The starting design is an 82-residue minibinder against a DUF3316 domain-containing protein from Vibrio. Every structure and binding outcome here is a computed prediction, and none comes from an experiment.

Target sequence: MKKALVILTTMSLSAGAFAAVNTAEKETTIATDAYQSQQQAYDAGFKLVDQLNQLPAEKLAQELNIFDAQIATESLKVTDAEVKVEPFAPKEGQIQYRALVDVDYQYTMRGGQS

Starting binder: SEFEELARRLRRLLREGRLEDAIREAEAAKARLTSPEARKRAQWLIEWLESIIEQPLRYSPREREQKLEYFLQIARAALAAQ

Co-folded model of the target and the binder:
Amino acid sequence: MKKALVILTTMSLSAGAFAAVNTAEKETTIATDAYQSQQQAYDAGFKLVDQLNQLPAEKLAQELNIFDAQIATESLKVTDAEVKVEPFAPKEGQIQYRALVDVDYQYTMRGGQS
Amino acid sequence: SEFEELARRLRRLLREGRLEDAIREAEAAKARLTSPEARKRAQWLIEWLESIIEQPLRYSPREREQKLEYFLQIARAALAAQ
């Protein structure tokens, strides 16, 4: 399911002859540790979302596995996050839960870098 | 190369669940680096390996491999830029 985020992407140009900004918009999924209850997994998932919104940009790139030689790292930001919880059972009778966080993010690219 | 031999050892140690050995290998490799950028990226790998000990079910075996490859990739890029 697509995240229901309607982004009206309007690139504002200031007066003068500025070129449009090169923006990457991407998504990924990251997980939490496993827990014995769904509520614990949800709590960990939303804590991870809070962390993603507060991390320094270099640490955020690590969390999201971003490798782009042209990235303006300071521009990296999360634009949406959605938490889901999945059960799994490594052995009969041993049900555990993980949160999966679906993250939308964006960053700009430095011009001319190859 | 010396880096690719290290990468092979780290992959093996991670698959075998030998996280403390992997950390020791990464620390030893970091100690031999002189580039501040390479040392920083080696430190990030070490911190990630330590996080697996704290959160052992956060990454599946496949996700551990993918994350290791991410950290090896950014370290390799720093070494190539020297």

The binder's third and fourth helices lie against the target's Glu58 to Phe67 stretch, which runs from a helix into a loop. The binder loop joining them reaches the target's Ala31 to Ala34 segment and Arg98. All mutations are in the binder, and each design is made from the running best and compared with it.

## Design 1

What does W44K/P56E do?

Result: Predicted affinity decreases sharply, and no reliable pose emerges. Trp44 in helix 3 rested against target Glu58 and Gln62, while loop Pro56 only grazed target Asp33. Losing the broad ring or loosening the loop could be responsible.

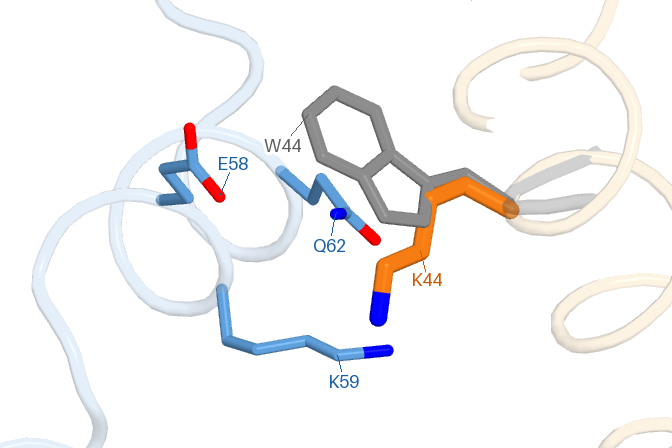
W44K laid onto the earlier pose near target Glu58, Lys59 and Gln62, with the old side chain gray, the new one orange and target residues blue. In every panel, a dashed line is a polar contact in that particular model; only those that persist from model to model count as bonds in the text.

## Design 2

How does S60T/E63L fare?

Result: A large predicted loss follows, with placement uncertain. Loop Ser60 scarcely met target Arg98, but the binder's Glu63 in helix 4 formed a salt bridge with it. Leucine cannot pair with that charge, though threonine may share the blame.

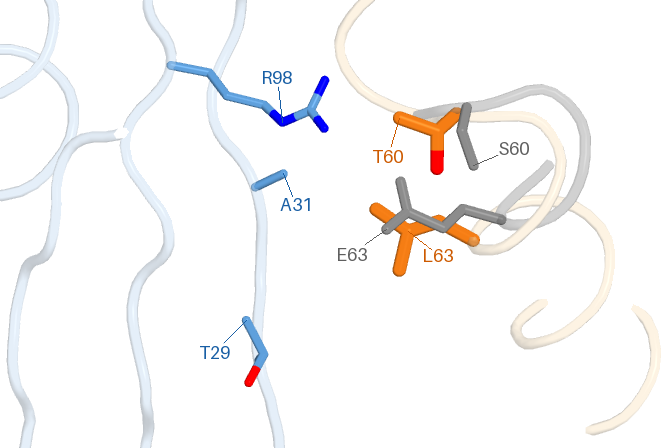
S60T/E63L with target Thr29, Ala31 and Arg98.

## Design 3

What follows from L57Y/E63Q?

Result: Predicted affinity is essentially unchanged, and the starting design stays. In the loop, Tyr57 keeps leucine's backbone hydrogen bond to target Asp33 and packing on Ala34, and also reaches Phe88 and Pro90. Binder Gln63 only brushes target Arg98, so added packing may offset the lost salt bridge.

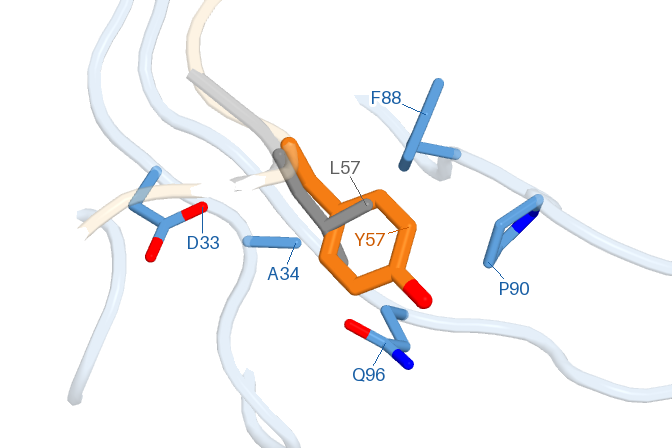
L57Y beside target Asp33, Ala34, Phe88, Pro90 and Gln96.

## Design 4

What is the effect of E47P/F71I?

Result: The pair is predicted to be very harmful and yields no dependable pose. Glu47 formed a salt bridge with target Lys59, and Phe71 lay against target Gln62. Proline removes the charge and may distort helix 3, while isoleucine takes a flat ring from helix 4.

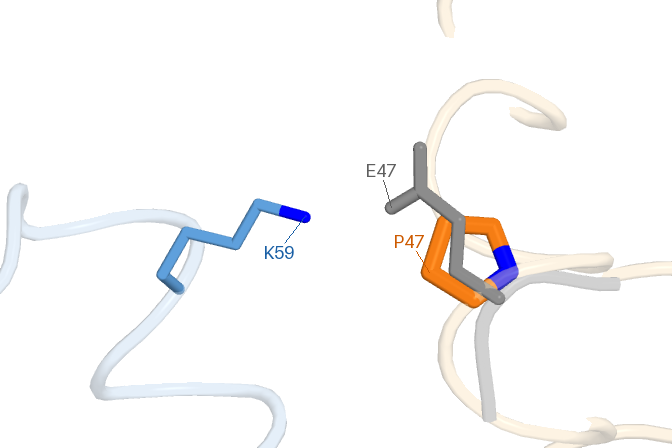
E47P overlaid on the earlier pose near target Lys59.

## Design 5

What happens with R58V?

Result: Predicted affinity decreases steeply, leaving the pose unresolved. The binder's loop residue Arg58 hydrogen-bonded to the backbone of target Ala31, packed on Thr32 and formed a salt bridge with target Glu63, while its own backbone bonded to Asp33 and Arg98. Valine probably lacks the reach and charge this site needs.

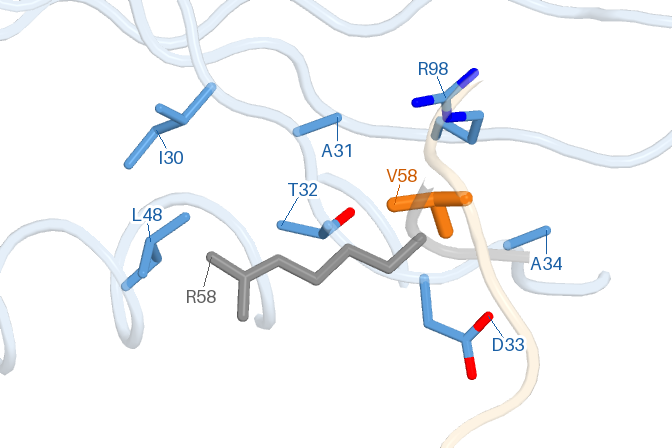
R58V on the earlier pose, with target Ile30 to Ala34, Leu48 and Arg98.

## Design 6

And with R58N?

Result: This is a large predicted loss, without a trustworthy pose. Asparagine can donate hydrogen bonds, but it is short and neutral, so it is unlikely to span target Ala31 and Glu63 as arginine did.

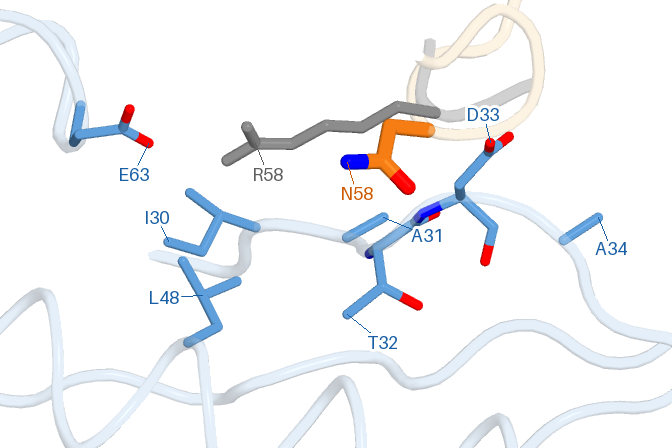
R58N on the earlier pose, with target Ile30 to Ala34, Leu48 and Glu63.

## Design 7

How does Y59D/Q73F compare?

Result: Predicted affinity decreases greatly, and the binder has no clear placement. Loop Tyr59 hardly touched target Arg98, and Gln73 in helix 4 leaned on target Phe67. Both replacements look chemically compatible with those partners, so the contacts do not explain the loss.

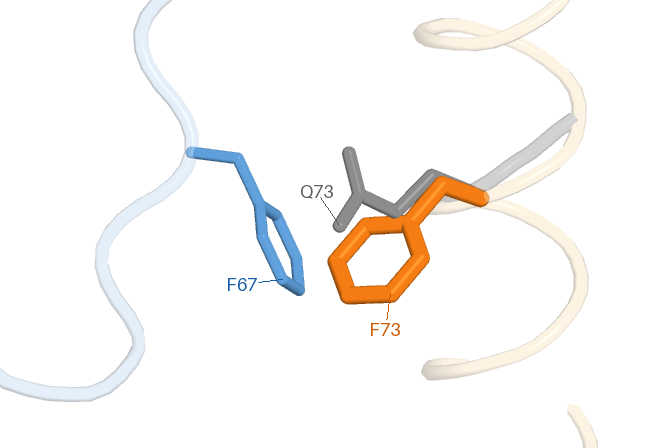
Q73F overlaid on the earlier pose near target Phe67.

## Design 8

What does W44Y/R58I bring?

Result: It brings a heavy predicted loss and an unreliable pose. Tyrosine offers target Glu58 and Gln62 a smaller ring, and isoleucine cannot make arginine's polar side-chain contacts. Designs 5 and 6 suggest that losing Arg58 could suffice.

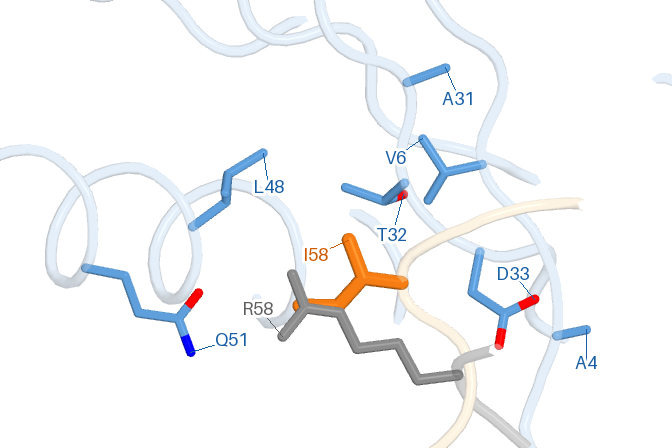
R58I with target Ala4, Val6, Ala31 to Asp33, Leu48 and Gln51.

## Design 9

What comes of R58V/F71S?

Result: The combination is predicted to be severely harmful, with no settled pose. Serine removes the ring that lay on target Gln62, but R58V alone already caused a large loss, so serine's share is unknown.

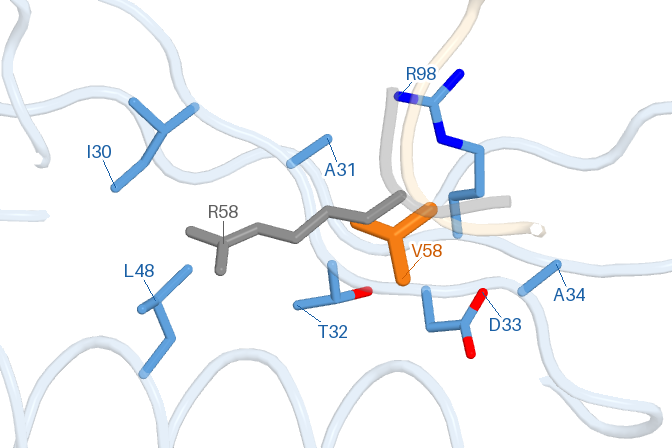
R58V placed on the earlier pose among target Ile30 to Ala34, Leu48 and Arg98.

## Design 10

How does R58E perform?

Result: Predicted affinity decreases drastically, and the pose is uncertain. Glutamate reverses the charge that paired with target Glu63 and cannot donate a side-chain hydrogen bond to Ala31. Repulsion may compound the loss of arginine.

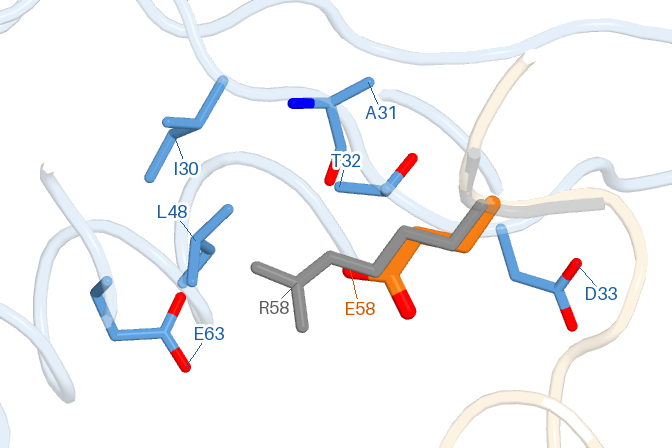
R58E on the earlier pose, with target Ile30 to Asp33, Leu48 and Glu63.

## Design 11

What does A38V/L57F do?

Result: Predicted affinity increases, making this the running best. Phe57 retains leucine's contacts, extends onto target Phe88 and Pro90, and gains a backbone hydrogen bond to Arg98, although binder Arg58 loses its backbone bond to Asp33. Position 38 in helix 3 has no steady target contact before or after. Wider nonpolar packing is a plausible cause, but neither mutation is tested alone.

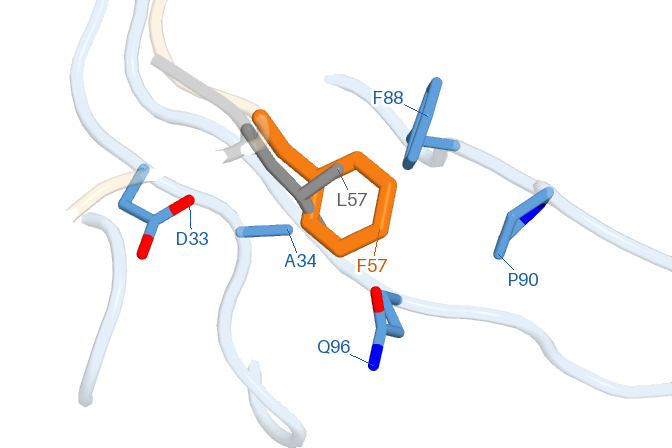
L57F beside target Asp33, Ala34, Phe88, Pro90 and Gln96.

## Design 12

What is the effect of F71Y?

Result: The mutation is predicted to be helpful and joins the running best. Tyr71 still lies against target Gln62 and now hydrogen-bonds to it. The added hydroxyl suits that polar amide, apparently outweighing binder Lys67's lost packing on target Asn65.

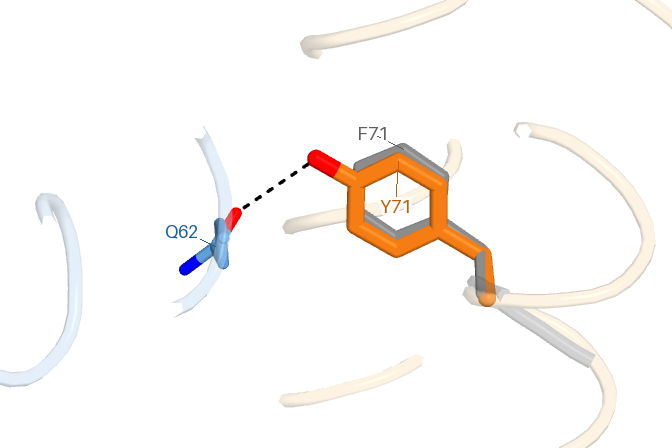
F71Y beside target Gln62.

## Design 13

How does Q55K/F57Y fare?

Result: Predicted affinity decreases sharply. Loop Lys55 packs on target Asp33 as glutamine did, but Tyr57 merely skims Thr32 to Ala34, losing the backbone bonds and the packing on Phe88 and Pro90. Tyrosine fitted here in design 3, so the cause may involve Lys55 or the other differences between these designs.

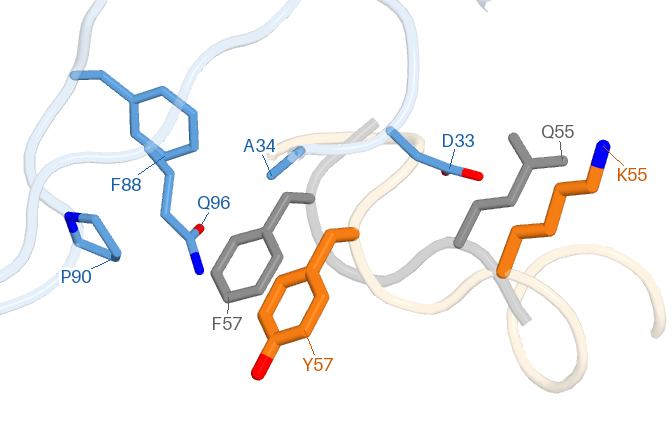
Q55K/F57Y with target Asp33, Ala34, Phe88, Pro90 and Gln96.

## Design 14

What follows from R58F/Y70Q?

Result: A large predicted loss follows, with no credible pose. Phenylalanine lacks Arg58's charge and side-chain donors. Glutamine removes the helix 4 ring that covered target Gln62, Asn65 and Ile66 and hydrogen-bonded to the Ile66 backbone. Both mutations could contribute.

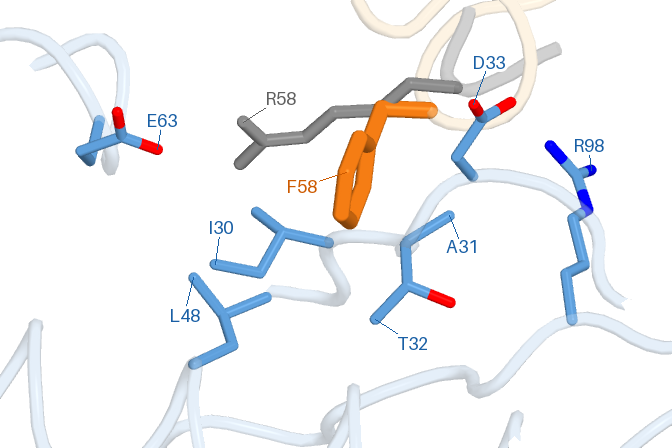
R58F on the earlier pose, with target Ile30 to Asp33, Leu48, Glu63 and Arg98.

## Design 15

What happens with K67Y?

Result: It is predicted to be very harmful, and placement becomes doubtful. The binder's Lys67 in helix 4 hydrogen-bonded to target Asn65 and the backbone of Gln62. A rigid ring probably cannot reproduce the geometry of that flexible, amine-tipped chain.

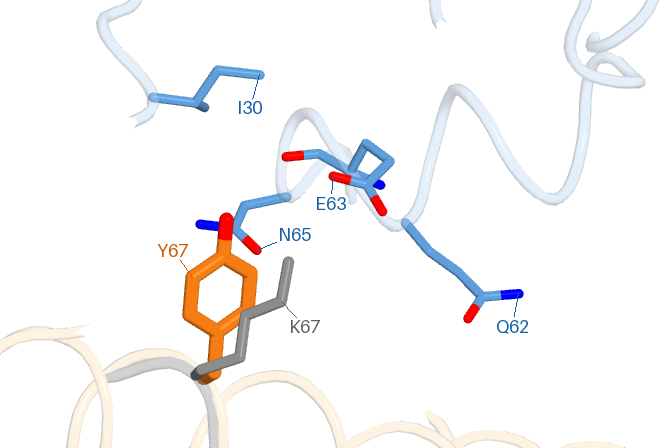
K67Y on the earlier pose, near target Ile30, Gln62, Glu63 and Asn65.

## Design 16

How does F57M/I74L compare?

Result: This is a predicted gain, and both mutations enter the running best. Met57 keeps the backbone bonds to target Asp33 and Arg98 and the packing on Ala34 and Phe88, but gives up Pro90. Leu74 in helix 4 rests on target Phe67, as isoleucine did. No new contact explains the gain, though methionine's flexibility or leucine's preference for helices might help.

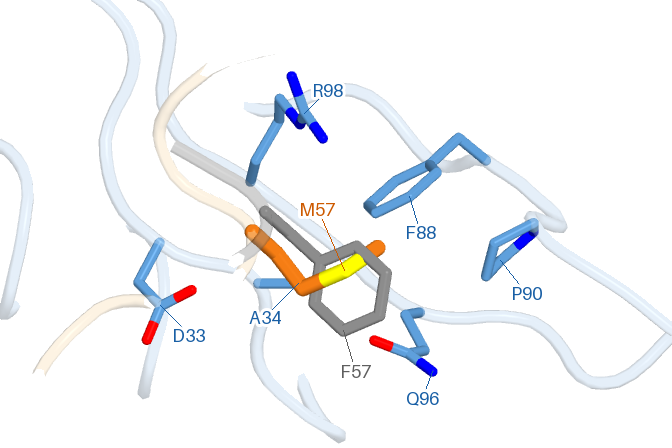
F57M with target Asp33, Ala34, Phe88, Pro90, Gln96 and Arg98.

## Design 17

What does Y70L/Q73D do?

Result: Predicted affinity decreases greatly. Leu70 still meets target Asn65 and Phe67 but loses tyrosine's packing on Gln62 and Ile66 and its hydrogen bond. Asp73 no longer holds contact with Phe67. The shorter side chains seem to cover this target loop poorly.

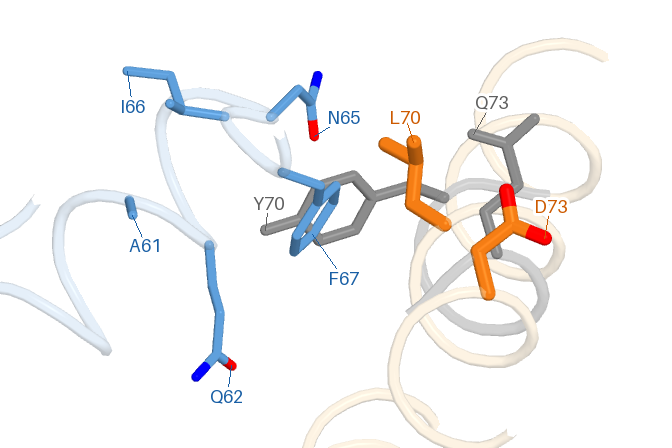
Y70L/Q73D with target Ala61, Gln62 and Asn65 to Phe67.

## Design 18

What comes of E47M/L74E?

Result: The predicted loss is severe, and no convincing pose remains. Methionine cannot form the salt bridge to target Lys59, and glutamate puts a charge where leucine met the nonpolar ring of target Phe67. Either could be costly.

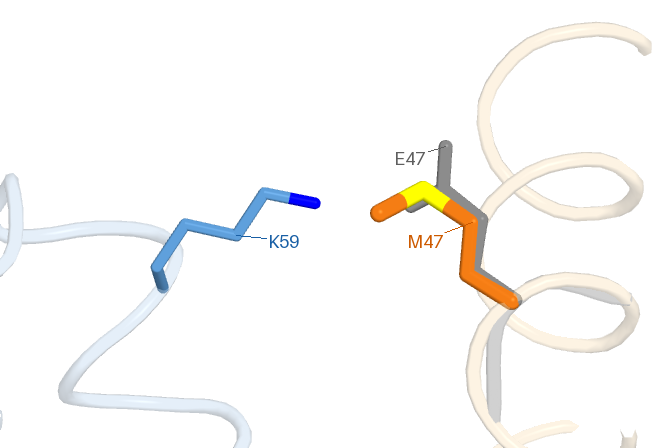
E47M overlaid on the earlier pose near target Lys59.

## Design 19

How does K67Y/Y71S perform?

Result: Predicted affinity decreases steeply, and the binder adopts a different pose. Tyr67 hydrogen-bonds to target Gln62 and packs on it and Phe67, but lysine's bond to Asn65 is gone. Ser71 loses steady contact with the target. The new contacts apparently do not compensate, consistent with design 15.

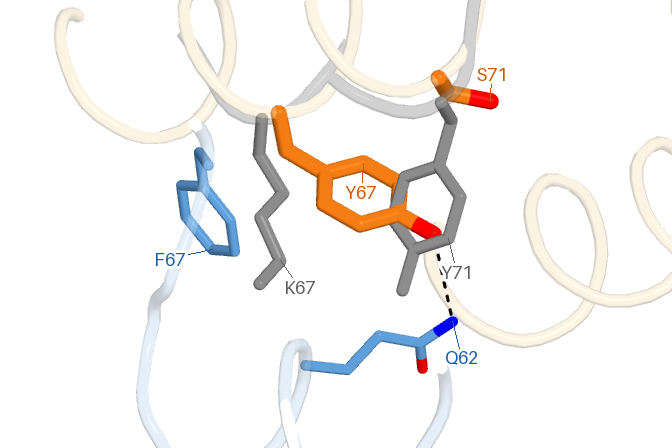
K67Y/Y71S near target Gln62 and Phe67, with the old binder laid onto the new pose.

## What the predictions favor

Design 16 is the overall best, differing from the start by A38V/L57M/F71Y/I74L. Its predicted affinity is far higher, and its interface is modelled with confidence.

Final binder: SEFEELARRLRRLLREGRLEDAIREAEAAKARLTSPEVRKRAQWLIEWLESIIEQPMRYSPREREQKLEYYLQLARAALAAQ

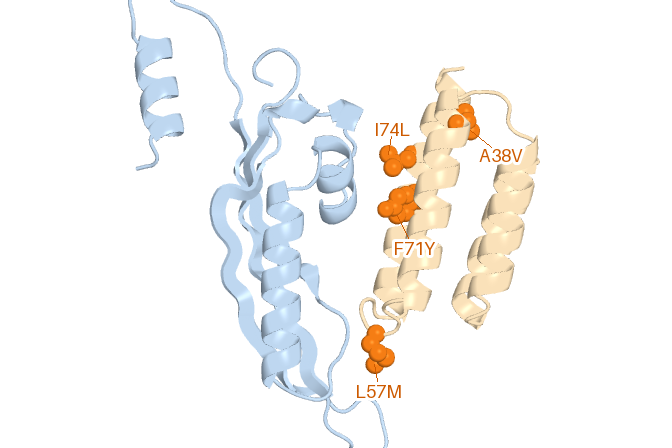
The final complex, with the target pale blue, the binder pale orange and side chains that differ from the start as orange spheres.

In the binder's loop, the predictions favor arginine at 58, long and charged enough to reach target Ala31 and Glu63. Beside it they favor methionine or phenylalanine at 57, packing on target Ala34 and Phe88.

In helix 4, they favor Lys67 and Tyr71 as hydrogen-bond partners for target Gln62, with the lysine also reaching Asn65. The best design covers the adjoining target loop with Tyr70 and meets target Phe67 with Gln73 and nonpolar Leu74. In helix 3, it keeps Trp44's broad ring and the salt bridges from Lys40 and Glu47 to target Glu58 and Lys59. Evidence for these latter positions comes only from paired mutations, and Lys40 is untested.

The predictions argue most directly against replacing binder Arg58 or putting tyrosine at 67. More tentatively, they disfavor shrinking the rings at 44, 70 and 71, removing the charge at 47, and placing acidic side chains against target Phe67.